Scientist: The target is a DUF4286 domain-containing protein from Flavobacteriales: MKYGQIFSYRLEFNSKEEYMEKWVKPYAEPIAKVSGLISKVWMSNHEDLYSSFYLWETKEDLDNFMNSPIVAELAQLPFVKDLNIVSIPVVNEASEITRGI

The starting design is a nanobody: QVQLVESGGGSVQAGGSLRLSCAASGNASDIYQYGWFRQAPGKEREGVAALIRGLGITYYADSVKGRFTVSLDNAKNTVYLQMNSLKPEDTALYYCAAVFSINLGRTLEPSAYDYWGQGTQVTVSA

This is the structural model for those sequences.
Amino acid sequence: MKYGQIFSYRLEFNSKEEYMEKWVKPYAEPIAKVSGLISKVWMSNHEDLYSSFYLWETKEDLDNFMNSPIVAELAQLPFVKDLNIVSIPVVNEASEITRGI
Amino acid sequence: QVQLVESGGGSVQAGGSLRLSCAASGNASDIYQYGWFRQAPGKEREGVAALIRGLGITYYADSVKGRFTVSLDNAKNTVYLQMNSLKPEDTALYYCAAVFSINLGRTLEPSAYDYWGQGTQVTVSA
């Protein structure tokens, strides 16, 4: 069963340059290589709204990511605040109609 | 639907130890944040400890740091609270709580949790 996952947080910097340098550059390539990740959409207004949507092949893949050194490290970075993570099964039938899967 | 059942409460003399268990059933694999709470007579329910499944992060109230340890057995969907060096002030009804989301800013707030057990009594005599 596919799972969707949403990370929402604050970053203690407010520029696209710092976002790309301190957040995207260190983590995007390692995350892209995680087994079972179908896609990740990075979302930010580069001020006060930061979020990401992950689409996972299985719950096990999602749980393996949650146990990984990647997540352990990023959750404790000093500039990452108020991290909220929600993991939800995908509703396949509806998501296929709207091309989300 | 999640059901939480606490066990392991009882009476012990000050300085003693107890281990509380909380068995989760139903959609327990969707639980990512567990909390232990307690309520003494005439007082509000207060957060004691919390555990984030996957991240390996735990949180403790200042009053229990160094004495209590929360842990999770994923295979059994059971969270534990090991309580050492117990004091009469630890006397309370202890509750297990669970929620599907992770909220790192609200781990010891009762309002962050959706599912609750019935509680298990811990009594510590001087």

How does it sit?

Colleague: All structures and binding outcomes here come from computation, and none is measured. The nanobody's CDR1 and CDR2 loops lie against the target's helices, from Lys59 to Gln76, while CDR3 hydrogen-bonds to the backbone of target Leu83 and Ile85. This design is our first reference, the best so far, on which substitutions are made and judged.

Scientist: Nanobody Tyr32 in CDR1 hydrogen-bonds to target Lys59 and Asp63. What does Tyr32→Thr do?

Colleague: It is expected to hurt, and no reliable pose emerges. Threonine keeps a hydroxyl but probably cannot reach the helix.

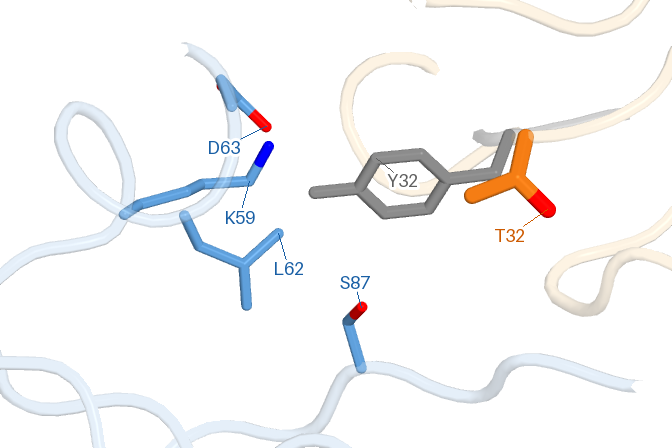
Tyr32→Thr near target Lys59 and Asp63, with the old side chain gray, the new one orange and target residues blue. Throughout, dashed lines are the polar contacts of just the one model drawn; the text counts only contacts that most of the models share.

Scientist: In CDR3, Ser101 grazes target Ile85 and Val86, while Leu104 rests on target Leu83 and bonds to its backbone. What about Ser101→Thr with Leu104→Glu?

Colleague: The pair is expected to hurt, leaving the placement uncertain. A charge beside nonpolar Leu83 may be costly, though neither substitution is isolated.

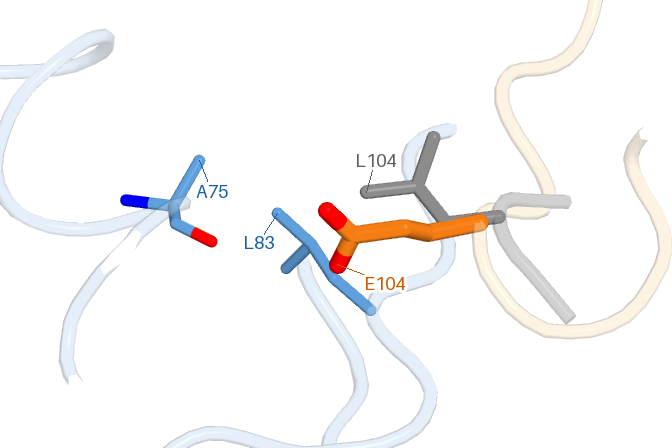
Leu104→Glu near target Ala75 and Leu83.

Scientist: And Asp30→Glu with Gly54→Glu? Asp30 brushes target Tyr3 and Lys59, and Gly54 skims target Met66 and Asn67.

Colleague: Together they are expected to hurt. The pose is unresolved, but glutamate at 54 might crowd the helix or repel target Asp63.

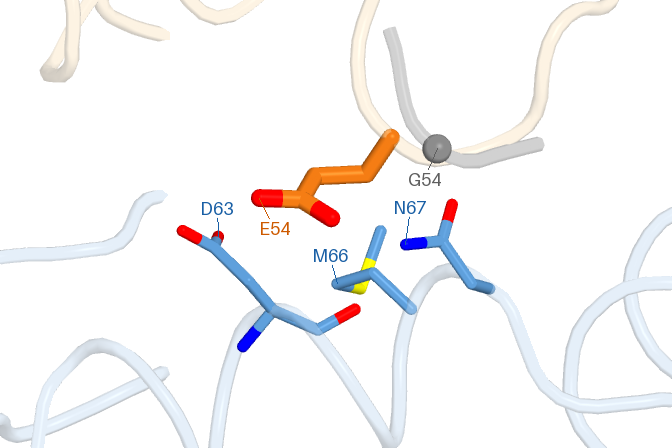
Gly54→Glu laid onto the reference pose, near target Asp63, Met66 and Asn67.

Scientist: Asn103 in CDR3 has only slight contact with target Leu83 and Asn84. How does Asn103→Arg fare?

Colleague: It is expected to hurt, with no dependable pose. Such light contacts don't explain why.

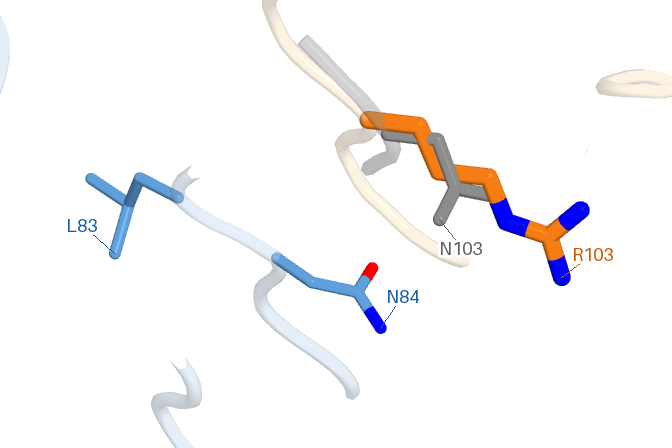
Asn103→Arg beside target Leu83 and Asn84.

Scientist: Nanobody Ile102 lies against target Ile85, and its backbone bonds to target Asn84 and Ile85. What of Ile102→Asn?

Colleague: That is expected to hurt, and the complex is poorly defined. A polar amide probably suits this hydrophobic spot less well.

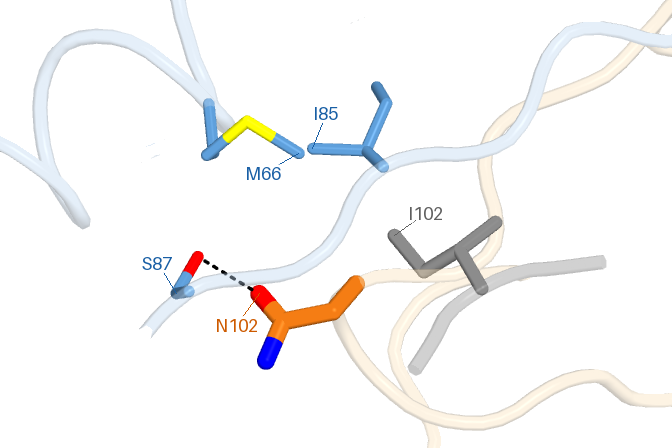
Ile102→Asn near target Met66, Ile85 and Ser87.

Scientist: Ile57 in CDR2 leans on target Gln76. What happens with Ile57→Pro?

Colleague: Proline here is expected to hurt. No clear pose results; the ring may distort the backbone or sacrifice isoleucine's reach.

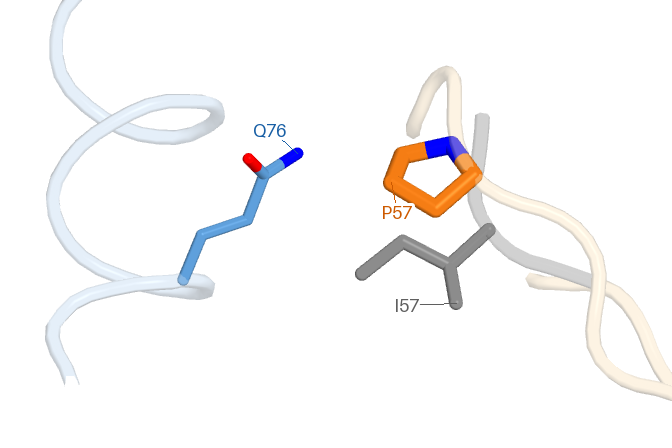
Ile57→Pro beside target Gln76.

Scientist: Back to Tyr32 and its hydrogen bonds with target Lys59 and Asp63: what about Tyr32→Gln?

Colleague: It is expected to hurt, with the placement in doubt. Glutamine and threonine can both hydrogen-bond, which suggests that the missing aromatic ring matters.

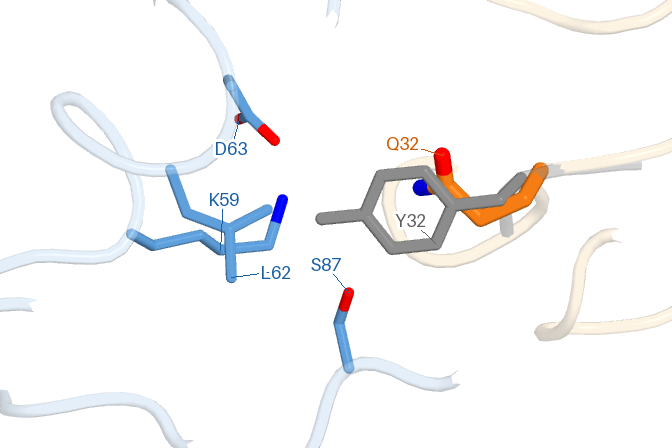
Tyr32→Gln near target Lys59, Leu62 and Asp63.

Scientist: Asp30 lightly meets target Tyr3 and Lys59, and Leu104 sits against target Leu83. How about Asp30→Asn plus Leu104→Val?

Colleague: The combination is expected to hurt and yields no trustworthy pose. Either losing the negative charge near Lys59 or shortening the side chain at Leu83 could be responsible.

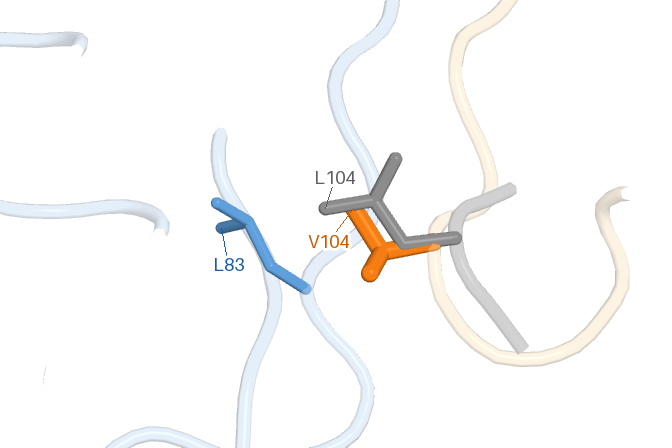
Leu104→Val beside target Leu83.

Scientist: Leu55 in CDR2 contacts target Met66 and Val71, while Ile102 contacts target Asn84 and Ile85. What do Leu55→Ala and Ile102→Leu do?

Colleague: They are expected to hurt, and the nanobody has no settled position. Alanine probably gives up hydrophobic contact, though the altered branching at 102 may contribute.

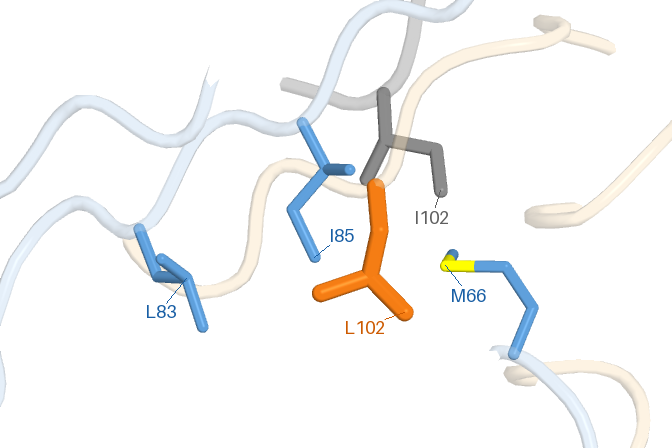
Ile102→Leu near target Met66, Leu83 and Ile85.

Scientist: And Leu55→Pro alone, at that same contact with target Met66 and Val71?

Colleague: It is expected to help greatly, and this design becomes the reference. Proline keeps both contacts and adds target Ala72. Its compact ring probably fits this nonpolar patch while stiffening the loop.

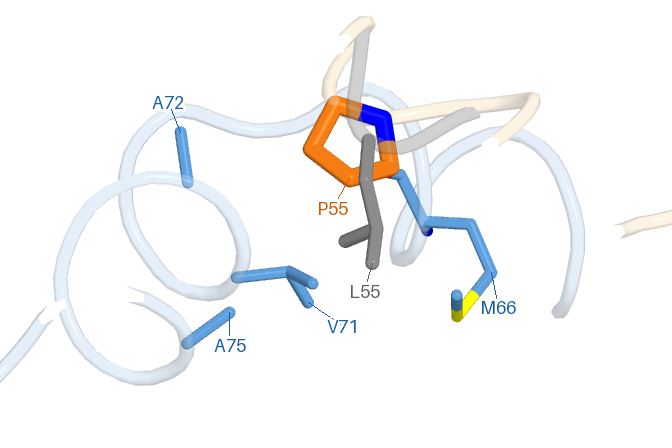
Leu55→Pro near target Met66, Val71 and Ala72.

Scientist: What about Gly54→Leu with Ile102→Leu? The glycine skims target Met66 and Asn67, and the isoleucine engages target Asn84 and Ile85.

Colleague: These are expected to hurt. Leu102 preserves the old contacts, and Leu54 meets target Asp63, Met66 and Asn67. However, nanobody Pro55 trades Met66 for Asn67, and nanobody Arg53 loses the salt bridge it makes with Asp63 in the reference. Bulk at 54 may displace its neighbours.

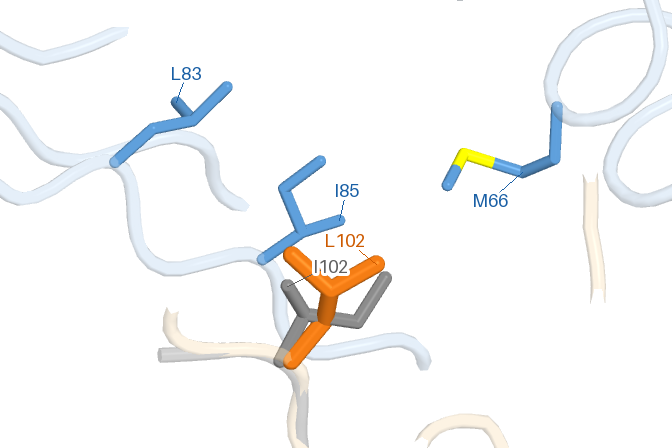
Ile102→Leu with target Met66, Leu83 and Ile85.

Scientist: Tyr32 bonds to target Lys59 and Asp63; Arg53 pairs with that aspartate but sits near the lysine's like charge. What of Tyr32→Arg with Arg53→Tyr?

Colleague: This exchange is expected to hurt badly. Arg32 takes over both the salt bridge and the nearby positive charge, while Tyr53 finds no steady contact. The design apparently loses a useful ring at 32 without compensation.

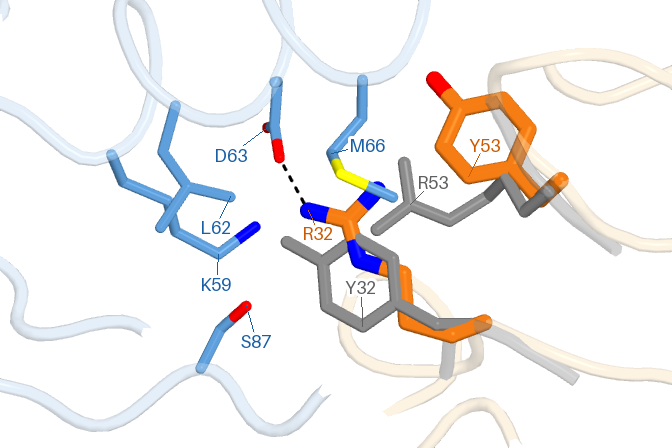
Tyr32→Arg and Arg53→Tyr near target Lys59, Asp63 and Met66.

Scientist: Suppose Arg53→Tyr comes with Pro55→Met, replacing the partner of target Asp63 and the ring against target Met66, Val71 and Ala72?

Colleague: That is expected to hurt considerably, despite many new contacts. Tyr53 meets target Asp63 and hydrogen-bonds to target Asn67. Met55 touches target Met66, Val71, Ala75 and Ile85, and further hydrogen bonds appear. Yet target Ala72 loses its contact, and nanobody Ile57 leaves target Gln76. Proline's hold on the loop may matter more than extra contacts.

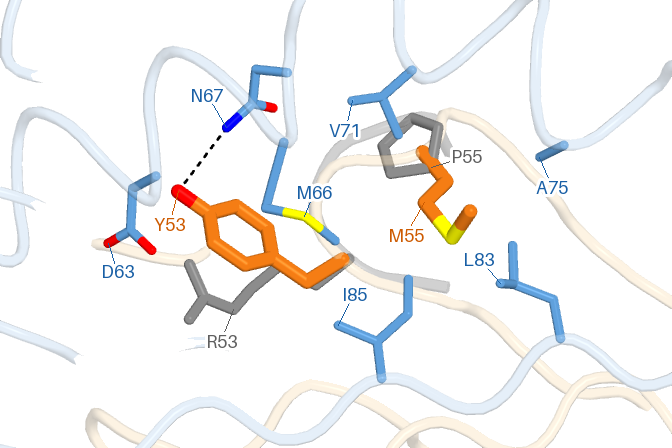
Pro55→Met and Arg53→Tyr near target Asp63, Met66, Asn67 and Val71.

Scientist: Pro55 covers target Met66, Val71 and Ala72, and Ile57 meets target Gln76. How do Pro55→Leu and Ile57→Leu fare?

Colleague: They are expected to hurt a great deal. Leu57 still reaches Gln76, but Leu55 misses Ala72, and nanobody Arg53 loses its salt bridge. Undoing the proline is the likelier cause.

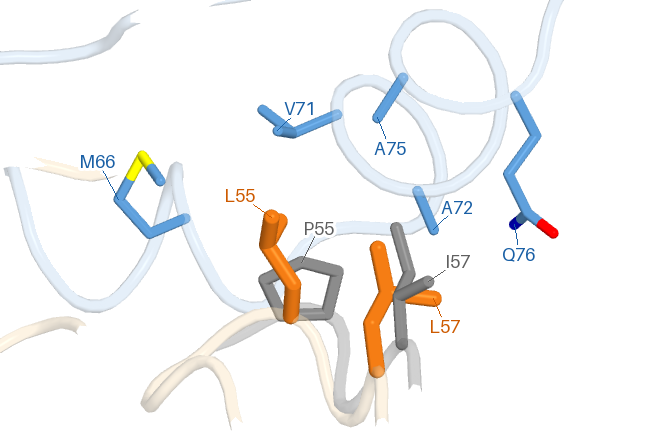
Pro55→Leu and Ile57→Leu near target Met66, Val71, Ala72 and Gln76.

Scientist: And Arg53→Thr with Pro55→Val, changing the salt bridge to target Asp63 and the ring on that nonpolar patch?

Colleague: Together they are expected to hurt severely, with no convincing pose. Valine is compact and nonpolar but cannot restrain the backbone like proline, which may matter; so may the lost arginine.

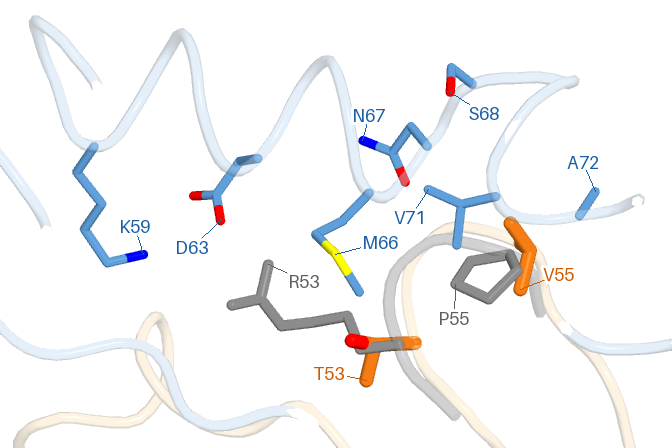
Pro55→Val and Arg53→Thr near target Asp63, Met66, Val71 and Ala72.

Scientist: Tyr32 hydrogen-bonds to target Lys59 and Asp63, and Ser101 grazes target Asn84, Ile85 and Val86. What about Tyr32→Trp with Ser101→Thr?

Colleague: The pair is expected to help, and both join Pro55 in the new reference. Trp32 lies across target Leu62, Asp63 and Met66, and Thr101 rests against target Val86. Target Lys59 gains a salt bridge with nanobody Asp30, bonds to nanobody Ser29's side chain instead of its backbone, and is no longer close to nanobody Arg53. The broader ring and extra methyl probably improve packing, but neither can be credited alone.

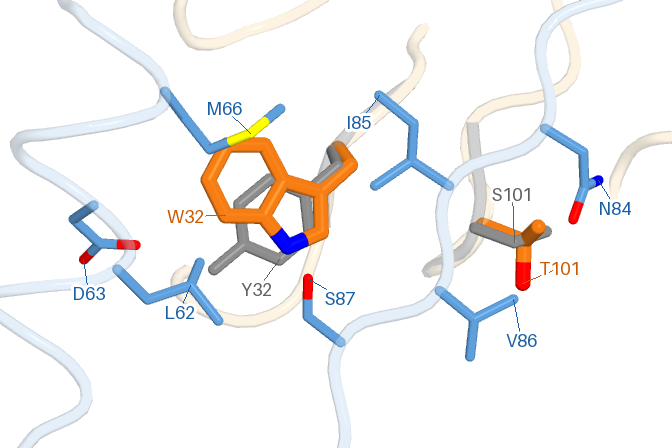
Tyr32→Trp and Ser101→Thr near target Leu62, Asp63, Met66 and Val86.

Scientist: Pro55 still touches target Met66, Val71 and Ala72. What does Pro55→Leu do by itself?

Colleague: It is expected to hurt sharply. Leucine keeps Met66 and Val71 but loses Ala72, supporting the idea that proline's fit or rigidity matters.

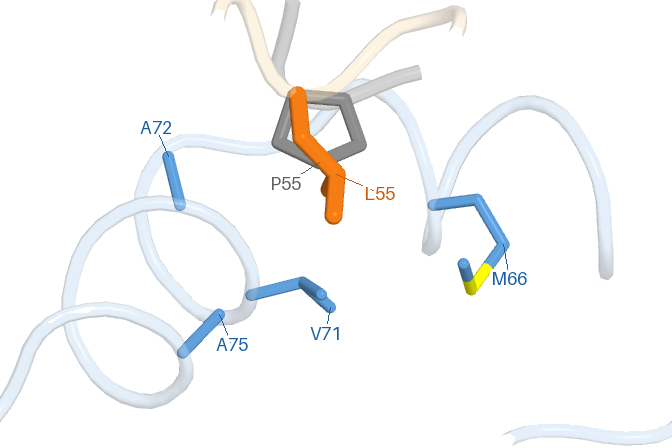
Pro55→Leu near target Met66, Val71 and Ala72.

Scientist: Arg53 now only brushes target Asp63, and Gly54 skims target Met66 and Asn67. What of Arg53→Gly with Gly54→Ser?

Colleague: They are expected to hurt greatly, leaving no reliable pose. The faint contacts don't explain this; moving the glycine may change how the loop turns.

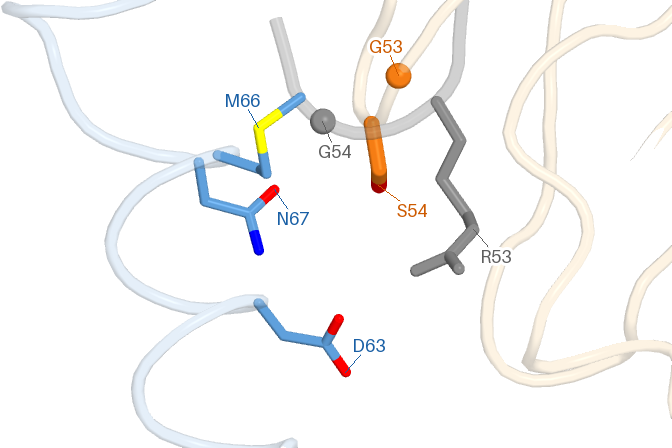
Gly54→Ser and Arg53→Gly laid onto the reference pose, near target Asp63, Met66 and Asn67.

Scientist: Which design is best overall?

Colleague: The one carrying Tyr32→Trp, Leu55→Pro and Ser101→Thr, which has a confidently modelled interface and is predicted to be far better than the start: QVQLVESGGGSVQAGGSLRLSCAASGNASDIWQYGWFRQAPGKEREGVAALIRGPGITYYADSVKGRFTVSLDNAKNTVYLQMNSLKPEDTALYYCAAVFTINLGRTLEPSAYDYWGQGTQVTVSA

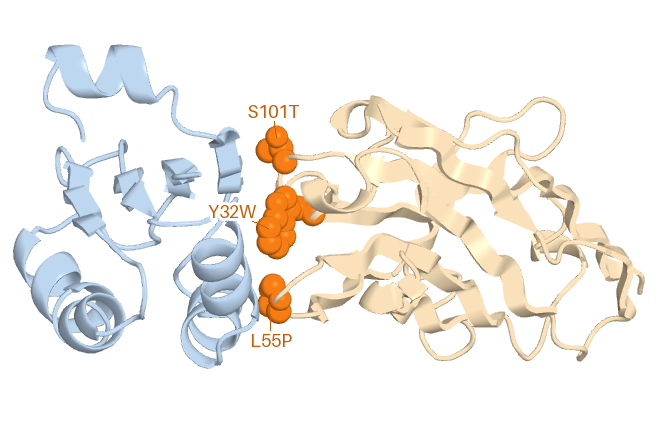
The final complex, with the target pale blue, the nanobody pale orange and side chains that differ from the start as orange spheres.

Scientist: So what does this target want from a binder?

Colleague: The predictions most clearly favor proline at nanobody position 55, against target Met66, Val71 and Ala72. They also favor tryptophan at 32, across target Leu62, Asp63 and Met66, together with threonine at 101 against target Val86. Nanobody Ser29 and Asp30 supply polar partners for target Lys59, and nanobody Ile57 meets target Gln76. In CDR3, hydrophobic Ile102 and Leu104 combine packing with backbone bonds to target Ile85 and Leu83.

They disfavor smaller polar residues at 32, proline at 57, asparagine at 102 and arginine at 103. Replacing nanobody Asp30, Arg53, Gly54 or Leu104 also looks unfavorable, though that evidence comes only from paired substitutions.